Redesigning a two-helix minibinder against a phage minor tail protein

Let us begin with a leucine. It sits on a helix of our target, the minor tail protein of Rogerhendrixvirus, and three side chains of the starting binder meet it at once. Around it lie more greasy residues, but also acids, bases and amides, so a binder here has to satisfy both kinds of neighbor. Everything I show is computed: the structures are models, and when I speak of binding I mean a computer's prediction, not a measurement. Whether any of these designs really binds is unknown.

Target sequence: MADNTTESAGTEVSITNDLVARLQNELRKAQPFPDGTLIRFASVDPMTGQHYHYAALFAAGKWWFTGQGNKHFPTSATQSEFSALMVGRGHTIVGLEMATAFTPIEL
Starting binder, 73 residues: MSRAERRRLESLREESIRLLAASERLFAQEQGALAAAGGSESREGSRSRLRQLRSNIQAAQQLIVRFEALLAQ

That leucine is the target's Leu23. From the binder's helix 1, Glu15 and Leu19 reach it; from helix 2, Leu63 does. Leu19 also covers the target's Thr16, Leu19 and Val20. Further along, the binder's Arg8 pairs its charge with the target's Glu26, while Gln52 and Asn56 hydrogen-bond to the target's Asn17. Each round makes one or more replacements in the reference, our best design so far, and a variant becomes the new reference only if it is predicted to be better.

Round one makes two replacements, Leu12 to Val on helix 1 and Arg49 to Tyr on helix 2. Predicted affinity is essentially unchanged, and the reference stays. Leu12 rests on the target's Glu26; Val12 touches Leu23 as well. Arg49 lies along Ala9 and Val13, and Tyr49 adds Gly10. Probably the tyrosine ring replaces the contact that arginine's long chain was making.

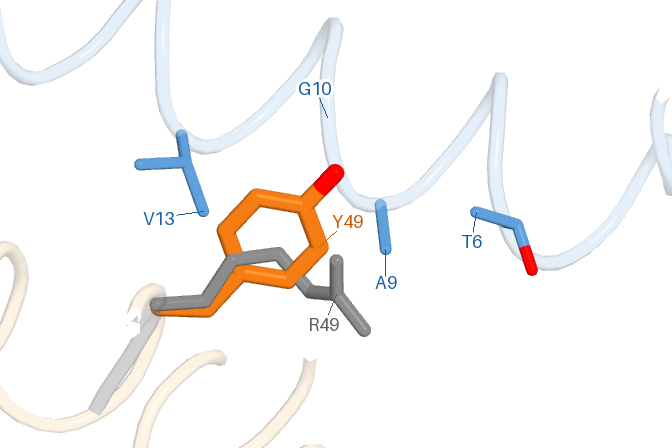
Arg49 to Tyr, with the old side chain in gray, the new one in orange and the target's Thr6, Ala9, Gly10 and Val13 in blue. Only one of the repeated predictions is pictured each time, with dashes for its possible hydrogen bonds; a bond that most other predictions lack is treated as absent in the text.

Round two combines Leu19 to Phe on helix 1 with Ala59 to Ser and Phe67 to Tyr on helix 2. Predicted affinity is lower, so the reference stays. Phe19 keeps all four of leucine's neighbors, and Tyr67 even gains hydrogen bonds to the backbone of the target's Leu23 and Leu27. Ser59, though, only grazes Val20, which Ala59 had touched firmly. A polar hydroxyl beside that valine may be part of the cost, but the three changes cannot be separated.

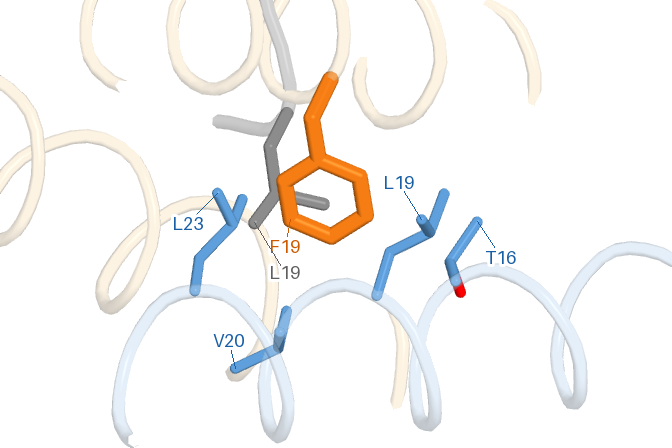
Leu19 to Phe, beside the target's Thr16, Leu19, Val20 and Leu23.

Round three stays on helix 2, with Ala59 to Leu and Leu63 to Ile. The pair is computed to be neutral, and we keep the reference. Leu59 still meets Val20, and Ile63 still covers Leu23, Gln24 and Leu27. One greasy side chain seems to stand in for another here.

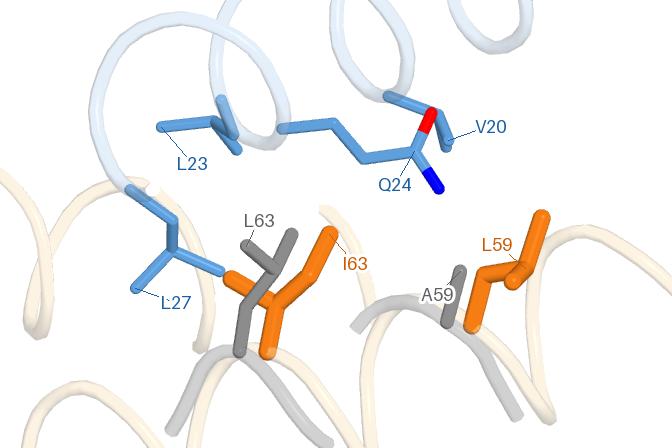
Leu63 to Ile and Ala59 to Leu, with the target's Val20, Leu23, Gln24 and Leu27.

Round four is a single replacement on helix 1, Ala22 to Trp. It scores level with the reference, which is not replaced. Ala22 has no steady partner on the target; Trp22 finds four, Glu12, Ile15, Thr16 and Leu19, with a hydrogen bond to Glu12. Why so much new contact brings no predicted gain, the contacts do not explain.

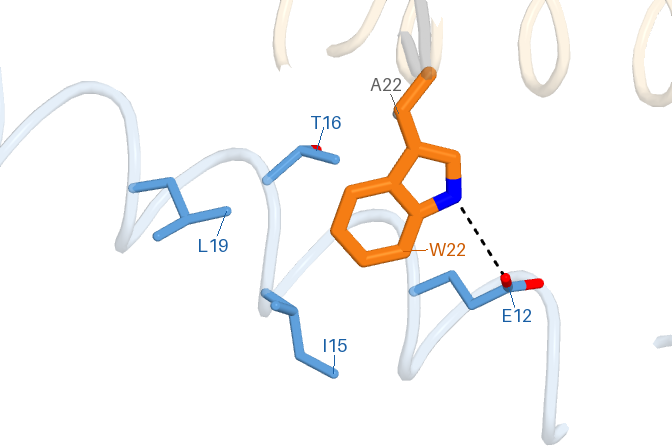
Ala22 to Trp, with the target's Glu12, Ile15, Thr16 and Leu19.

Round five brings three replacements: Glu15 to Ser on helix 1, and Ala59 to Asn and Leu63 to Arg on helix 2. It scores far below the reference, which stays. The model cannot settle on a placement for this variant, so there are no new contacts to read. In the reference, Leu63 lies against Leu23, Gln24 and Leu27. A charged arginine is likely a poor match for those two leucines, though the other changes may share the blame.

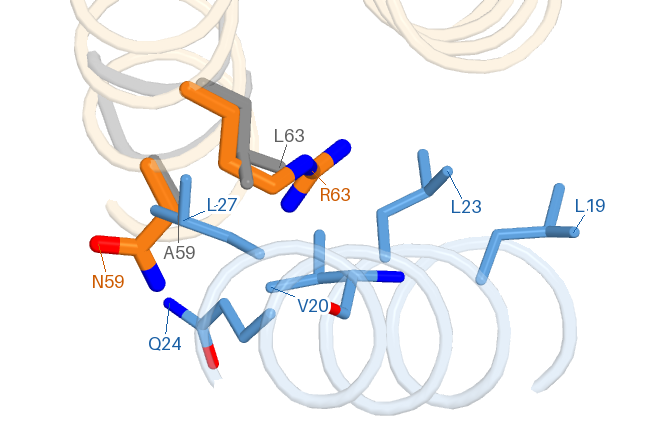
Leu63 to Arg and Ala59 to Asn, laid onto the earlier design's pose, near the target's Leu19, Val20, Leu23, Gln24 and Leu27.

Round six tests helix 2 alone, Ala59 to Ile. The predicted affinity does not move, and the reference stands. Ala59 touches Val20; Ile59 touches Val20 and Gln24. The larger side chain fits, but the one extra neighbor is an amide, which probably offers a greasy group little.

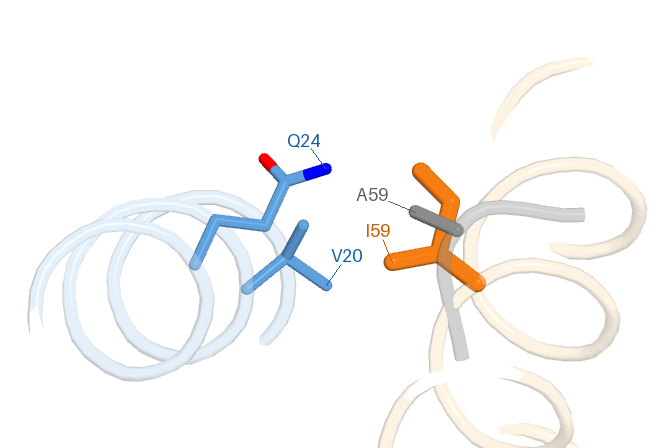
Ala59 to Ile, with the target's Val20 and Gln24.

Round seven pairs Arg8 to Tyr on helix 1 with Leu63 to Val on helix 2. Together they are computed to be neither favorable nor unfavorable, and the reference is kept. Arg8 loses its salt bridge to the target's Glu26, but Tyr8 lies against the same residue and hydrogen-bonds to it, which may compensate. Val63, a smaller side chain, only skims Leu23, Gln24 and Leu27.

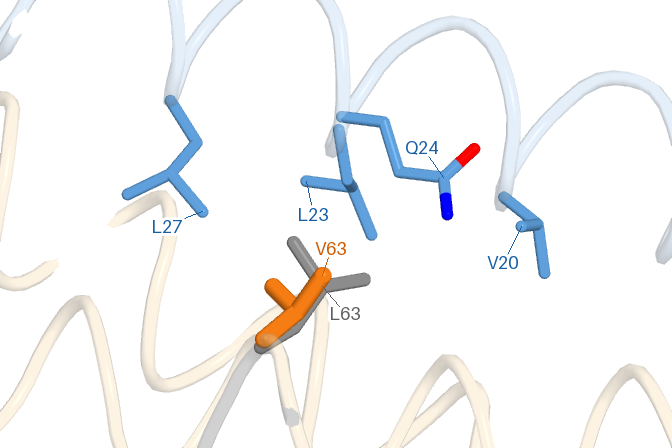
Leu63 to Val, with the target's Val20, Leu23, Gln24 and Leu27.

Round eight replaces Leu12 with Asn on helix 1 and Gln61 with Glu on helix 2. The variant scores about even with the reference, so nothing is carried forward. Asn12 still rests on Glu26 and adds Leu23. Position 61 has no steady contact before or after, so it has little chance to matter. Position 12 seems to accept a polar side chain as readily as a greasy one.

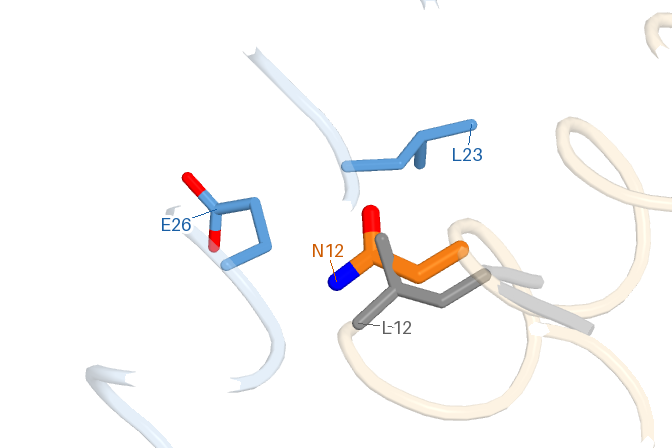
Leu12 to Asn, with the target's Leu23 and Glu26.

Round nine makes three replacements on helix 1: Leu12 to Trp, Glu15 to Met and Ser23 to Thr. No real change is predicted, and the reference remains. Trp12 reaches Leu23 and Glu26, Met15 holds glutamate's place against Leu23, and Thr23, like Ser23, just brushes Thr16. The salt bridge from Arg8 to Glu26 disappears. Perhaps the added greasy surface pays for that lost charge pair.

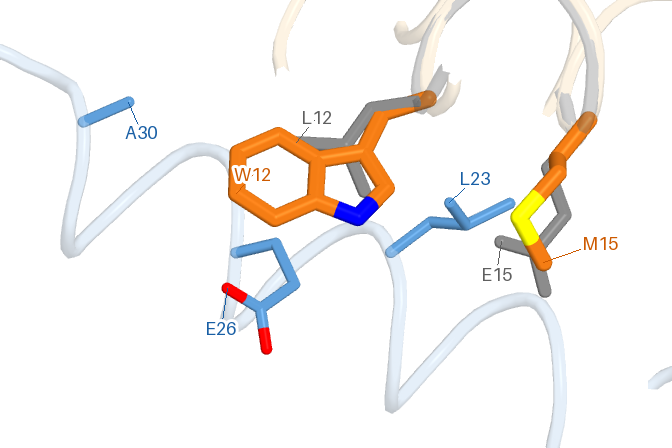
Leu12 to Trp and Glu15 to Met, with the target's Leu23, Glu26 and Ala30.

Round ten is Leu63 to Phe, alone, on helix 2. Its predicted affinity matches the reference, which we keep. Phe63 retains Leu23, Gln24 and Leu27 and adds Val20. Aromatic or aliphatic, the side chain appears to suit this leucine-rich patch equally well.

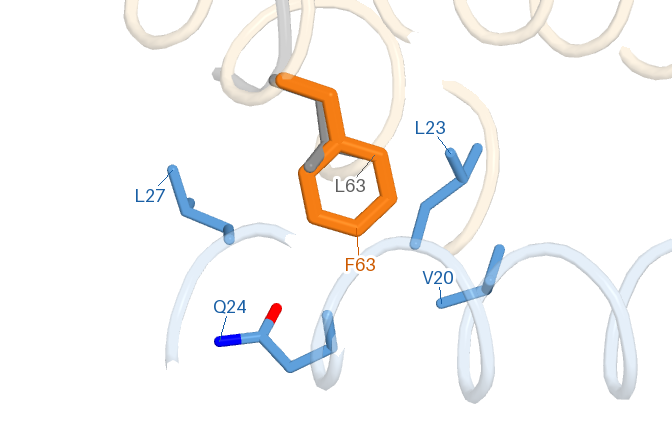
Leu63 to Phe, with the target's Val20, Leu23, Gln24 and Leu27.

Round eleven combines Leu12 to Tyr on helix 1 with Gln52 to Ser and Leu53 to Tyr on helix 2. It scores on a par with the reference, and the reference stays. Tyr12 meets Leu23 and Glu26, with a hydrogen bond to the latter, while Arg8 gives up its salt bridge there. Ser52 keeps Val13 but loses Gln52's hydrogen bond to Asn17. Tyr53 keeps Val13 and hydrogen-bonds to the backbone of Ala9. Gains and losses may simply cancel.

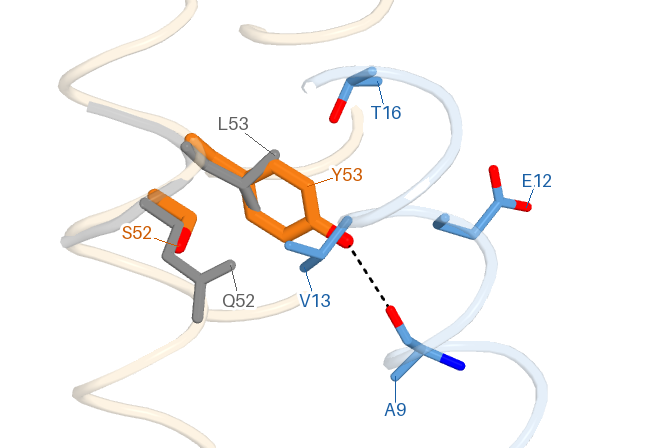
Leu53 to Tyr and Gln52 to Ser, with the target's Ala9, Glu12, Val13 and Thr16.

Round twelve offers Leu12 to Phe and Glu15 to Trp on helix 1, with Ala59 to Met on helix 2. Again the prediction is a tie, and the reference holds. Phe12 touches Leu23 and Glu26, Trp15 stays on Leu23, and Met59 stays on Val20. All three bring greasy bulk, yet they meet almost the same neighbors as before, which may be why little changes.

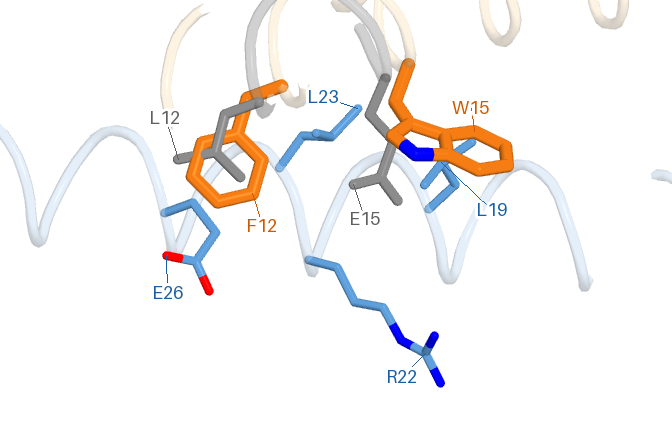
Leu12 to Phe and Glu15 to Trp, with the target's Leu19, Arg22, Leu23 and Glu26.

Round thirteen takes Leu12 to Asn on helix 1, and Gln52 to Glu and Leu70 to Arg on helix 2. The computed effect is negligible, so the reference is unchanged. Glu52 keeps Val13 but drops the hydrogen bond to Asn17. Leu70 lies on Gln31, while Arg70 only skims Ala30, Gln31 and Pro32. Contact at this end is slight to begin with, so perhaps little is at stake.

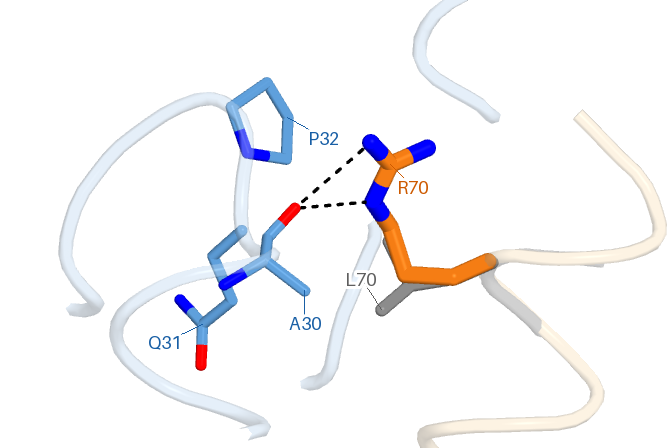
Leu70 to Arg, with the target's Ala30, Gln31 and Pro32.

Round fourteen replaces Leu19 with Lys on helix 1, Arg66 with Lys on helix 2, and Gln73 with Asn in the tail. It scores far below the reference, which stays. Lys66 still touches Leu27, and Asn73 still hydrogen-bonds to Asp35. Lys19, however, keeps only the target's Leu19 and gives up Thr16, Val20 and Leu23. A positive charge among greasy residues is the likeliest trouble, though no variant here isolates it.

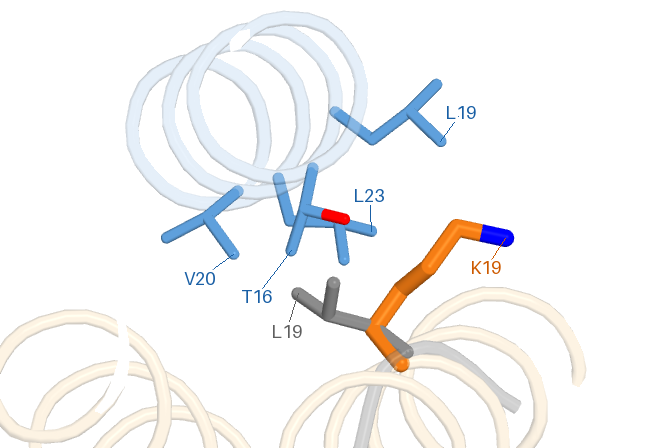
Leu19 to Lys, with the target's Thr16, Leu19, Val20 and Leu23.

Round fifteen brings Leu26 to Tyr on helix 1, with Gln62 to Arg and Arg66 to Phe on helix 2. This one scores above the reference and becomes the new reference. The binder shifts on the target. Arg66 had touched only Leu27; Phe66 meets Leu27, Phe33, Ile39, Phe82, Met86, Val87 and Leu96. Gln62 had no steady partner, whereas Arg62 hydrogen-bonds to the backbone of Met86 and Ile93 and lies against Ile93 and Leu96. Tyr26 keeps Glu12 and adds Thr16. An aromatic ring among so many greasy residues plausibly helps, but the three replacements share the credit.

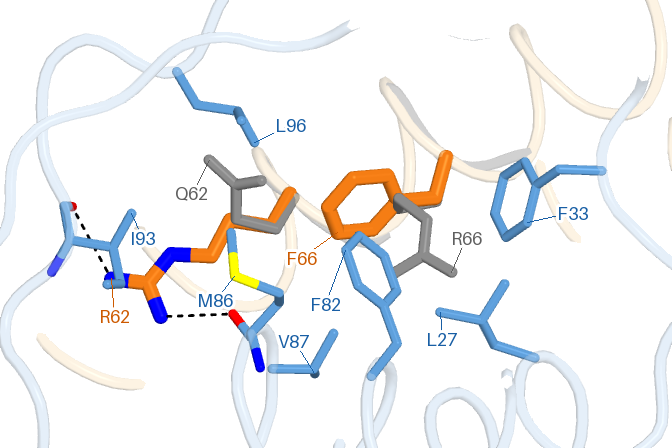
Arg66 to Phe and Gln62 to Arg, with the target's Leu27, Phe33, Phe82, Met86, Val87, Ile93 and Leu96.

Round sixteen builds on that design with Leu12 to Asn on helix 1, and Asn56 to Lys and Phe66 to Glu on helix 2. Predicted affinity is much lower, and the reference stays. Glu66 retains only Leu27 of Phe66's seven neighbors. Lys56 still hydrogen-bonds to Asn17 but loses the bond to Thr16 and the contact with Val20. A negative charge suits that greasy pocket poorly, I infer, though Lys56 may contribute too.

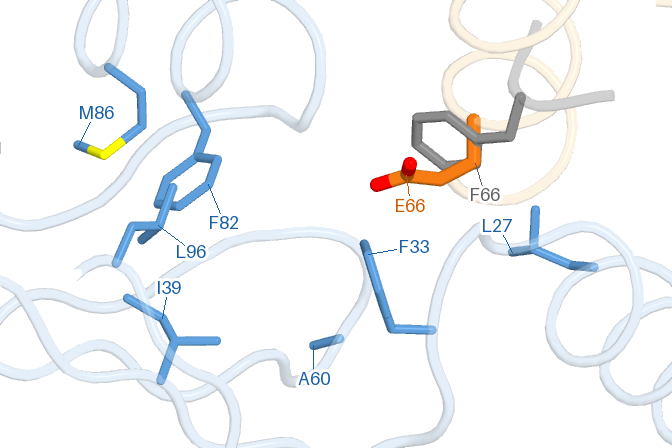
Phe66 to Glu, with the target's Leu27, Phe33, Ile39, Ala60, Phe82, Met86 and Leu96.

Round seventeen tries Glu5 to Leu on helix 1 and Leu63 to Asp on helix 2. The pair is computed to be strongly unfavorable, and the reference is retained. The model finds no dependable placement, so the new contacts cannot be read. In the reference, Glu5 merely grazes Gln31, while Leu63 lies against Leu23, Leu27 and Val87. An acid facing those three is the likelier problem, though the pair is not separated.

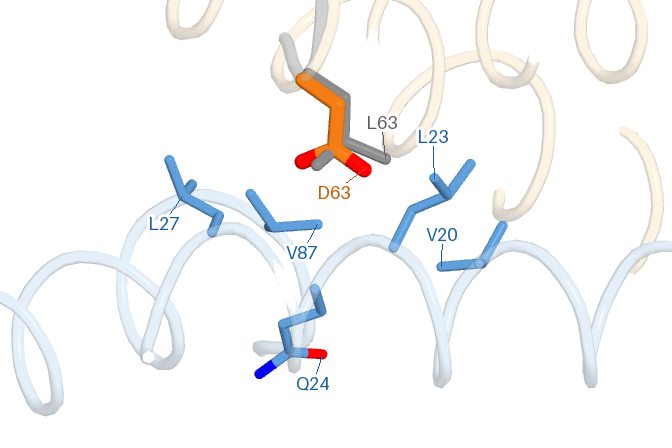
Leu63 to Asp, laid onto the earlier design's pose, near the target's Val20, Leu23, Gln24, Leu27 and Val87.

Round eighteen joins Glu30 to His on helix 1 with Gln52 to Asn on helix 2. Predicted affinity is higher, and the variant becomes the reference. Glu30 only skims Ala9; His30 settles against it and hydrogen-bonds to Glu12. Asn52 keeps both of glutamine's partners, Val13 and Asn17. Removing a negative charge near the target's own glutamate may help, but the two replacements arrive together.

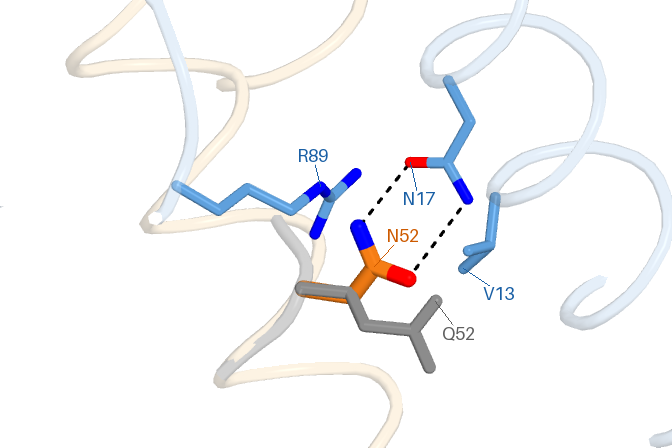
Gln52 to Asn, with the target's Val13, Asn17 and Arg89.

Round nineteen returns to helix 2 with Ala59 to Ile, by itself. It scores above the reference and takes its place. This is the replacement that made no difference in round six, but the binder has since shifted. Ala59 touches only Val20; Ile59 now reaches Val20, Val87 and Arg89. The added greasy contact with Val87 is a plausible reason for the different result.

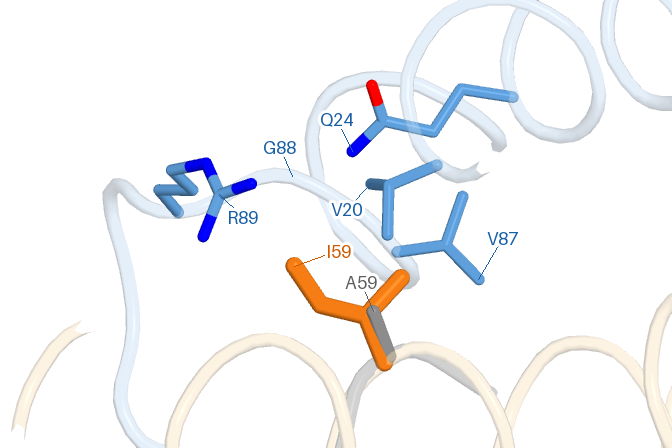
Ala59 to Ile, with the target's Val20, Gln24, Val87, Gly88 and Arg89.

That last variant is the best design overall, and it is predicted to be far better than the start.

Final binder: MSRAERRRLESLREESIRLLAASERYFAQHQGALAAAGGSESREGSRSRLRNLRSNIQIAQRLIVFFEALLAQ

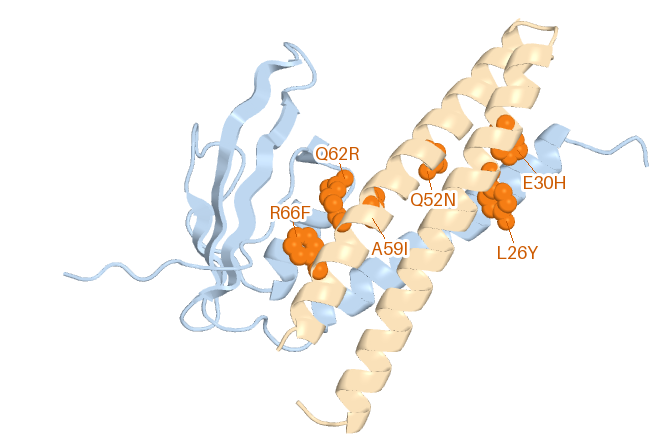
The whole final complex, with the target in pale blue, the binder in pale orange and the side chains that differ from the start as orange spheres.

So what does this target want from a binder? The predictions favor a greasy core on helix 2. Position 66 does best as phenylalanine, in the pocket from Leu27 and Phe33 to Val87 and Leu96; the versions with lysine or glutamate there fare far worse, always alongside other changes. Position 63 accepts leucine, isoleucine, valine or phenylalanine, while both variants with a charge there fall far behind, again in company. Position 59 favors isoleucine, but only once the binder has shifted; its two polar versions sit in losing combinations. On helix 1, leucine at 19 looks worth keeping, since phenylalanine and lysine both appear in weaker variants.

Around that core, the predictions favor polar side chains matched to their partners: Arg62 for the backbone of Met86, His30 for Glu12, Asn52 for Asn17, and Asn56 for Thr16, Asn17 and Arg89. Arg8 pairs with Glu26, although rounds that lose this salt bridge can still break even. Position 12 is forgiving, having taken greasy, aromatic and polar side chains without a clear effect. What to avoid, on this evidence, is a charge facing the leucines and valines. And a replacement that does nothing in one pose may deserve a second try after the pose moves.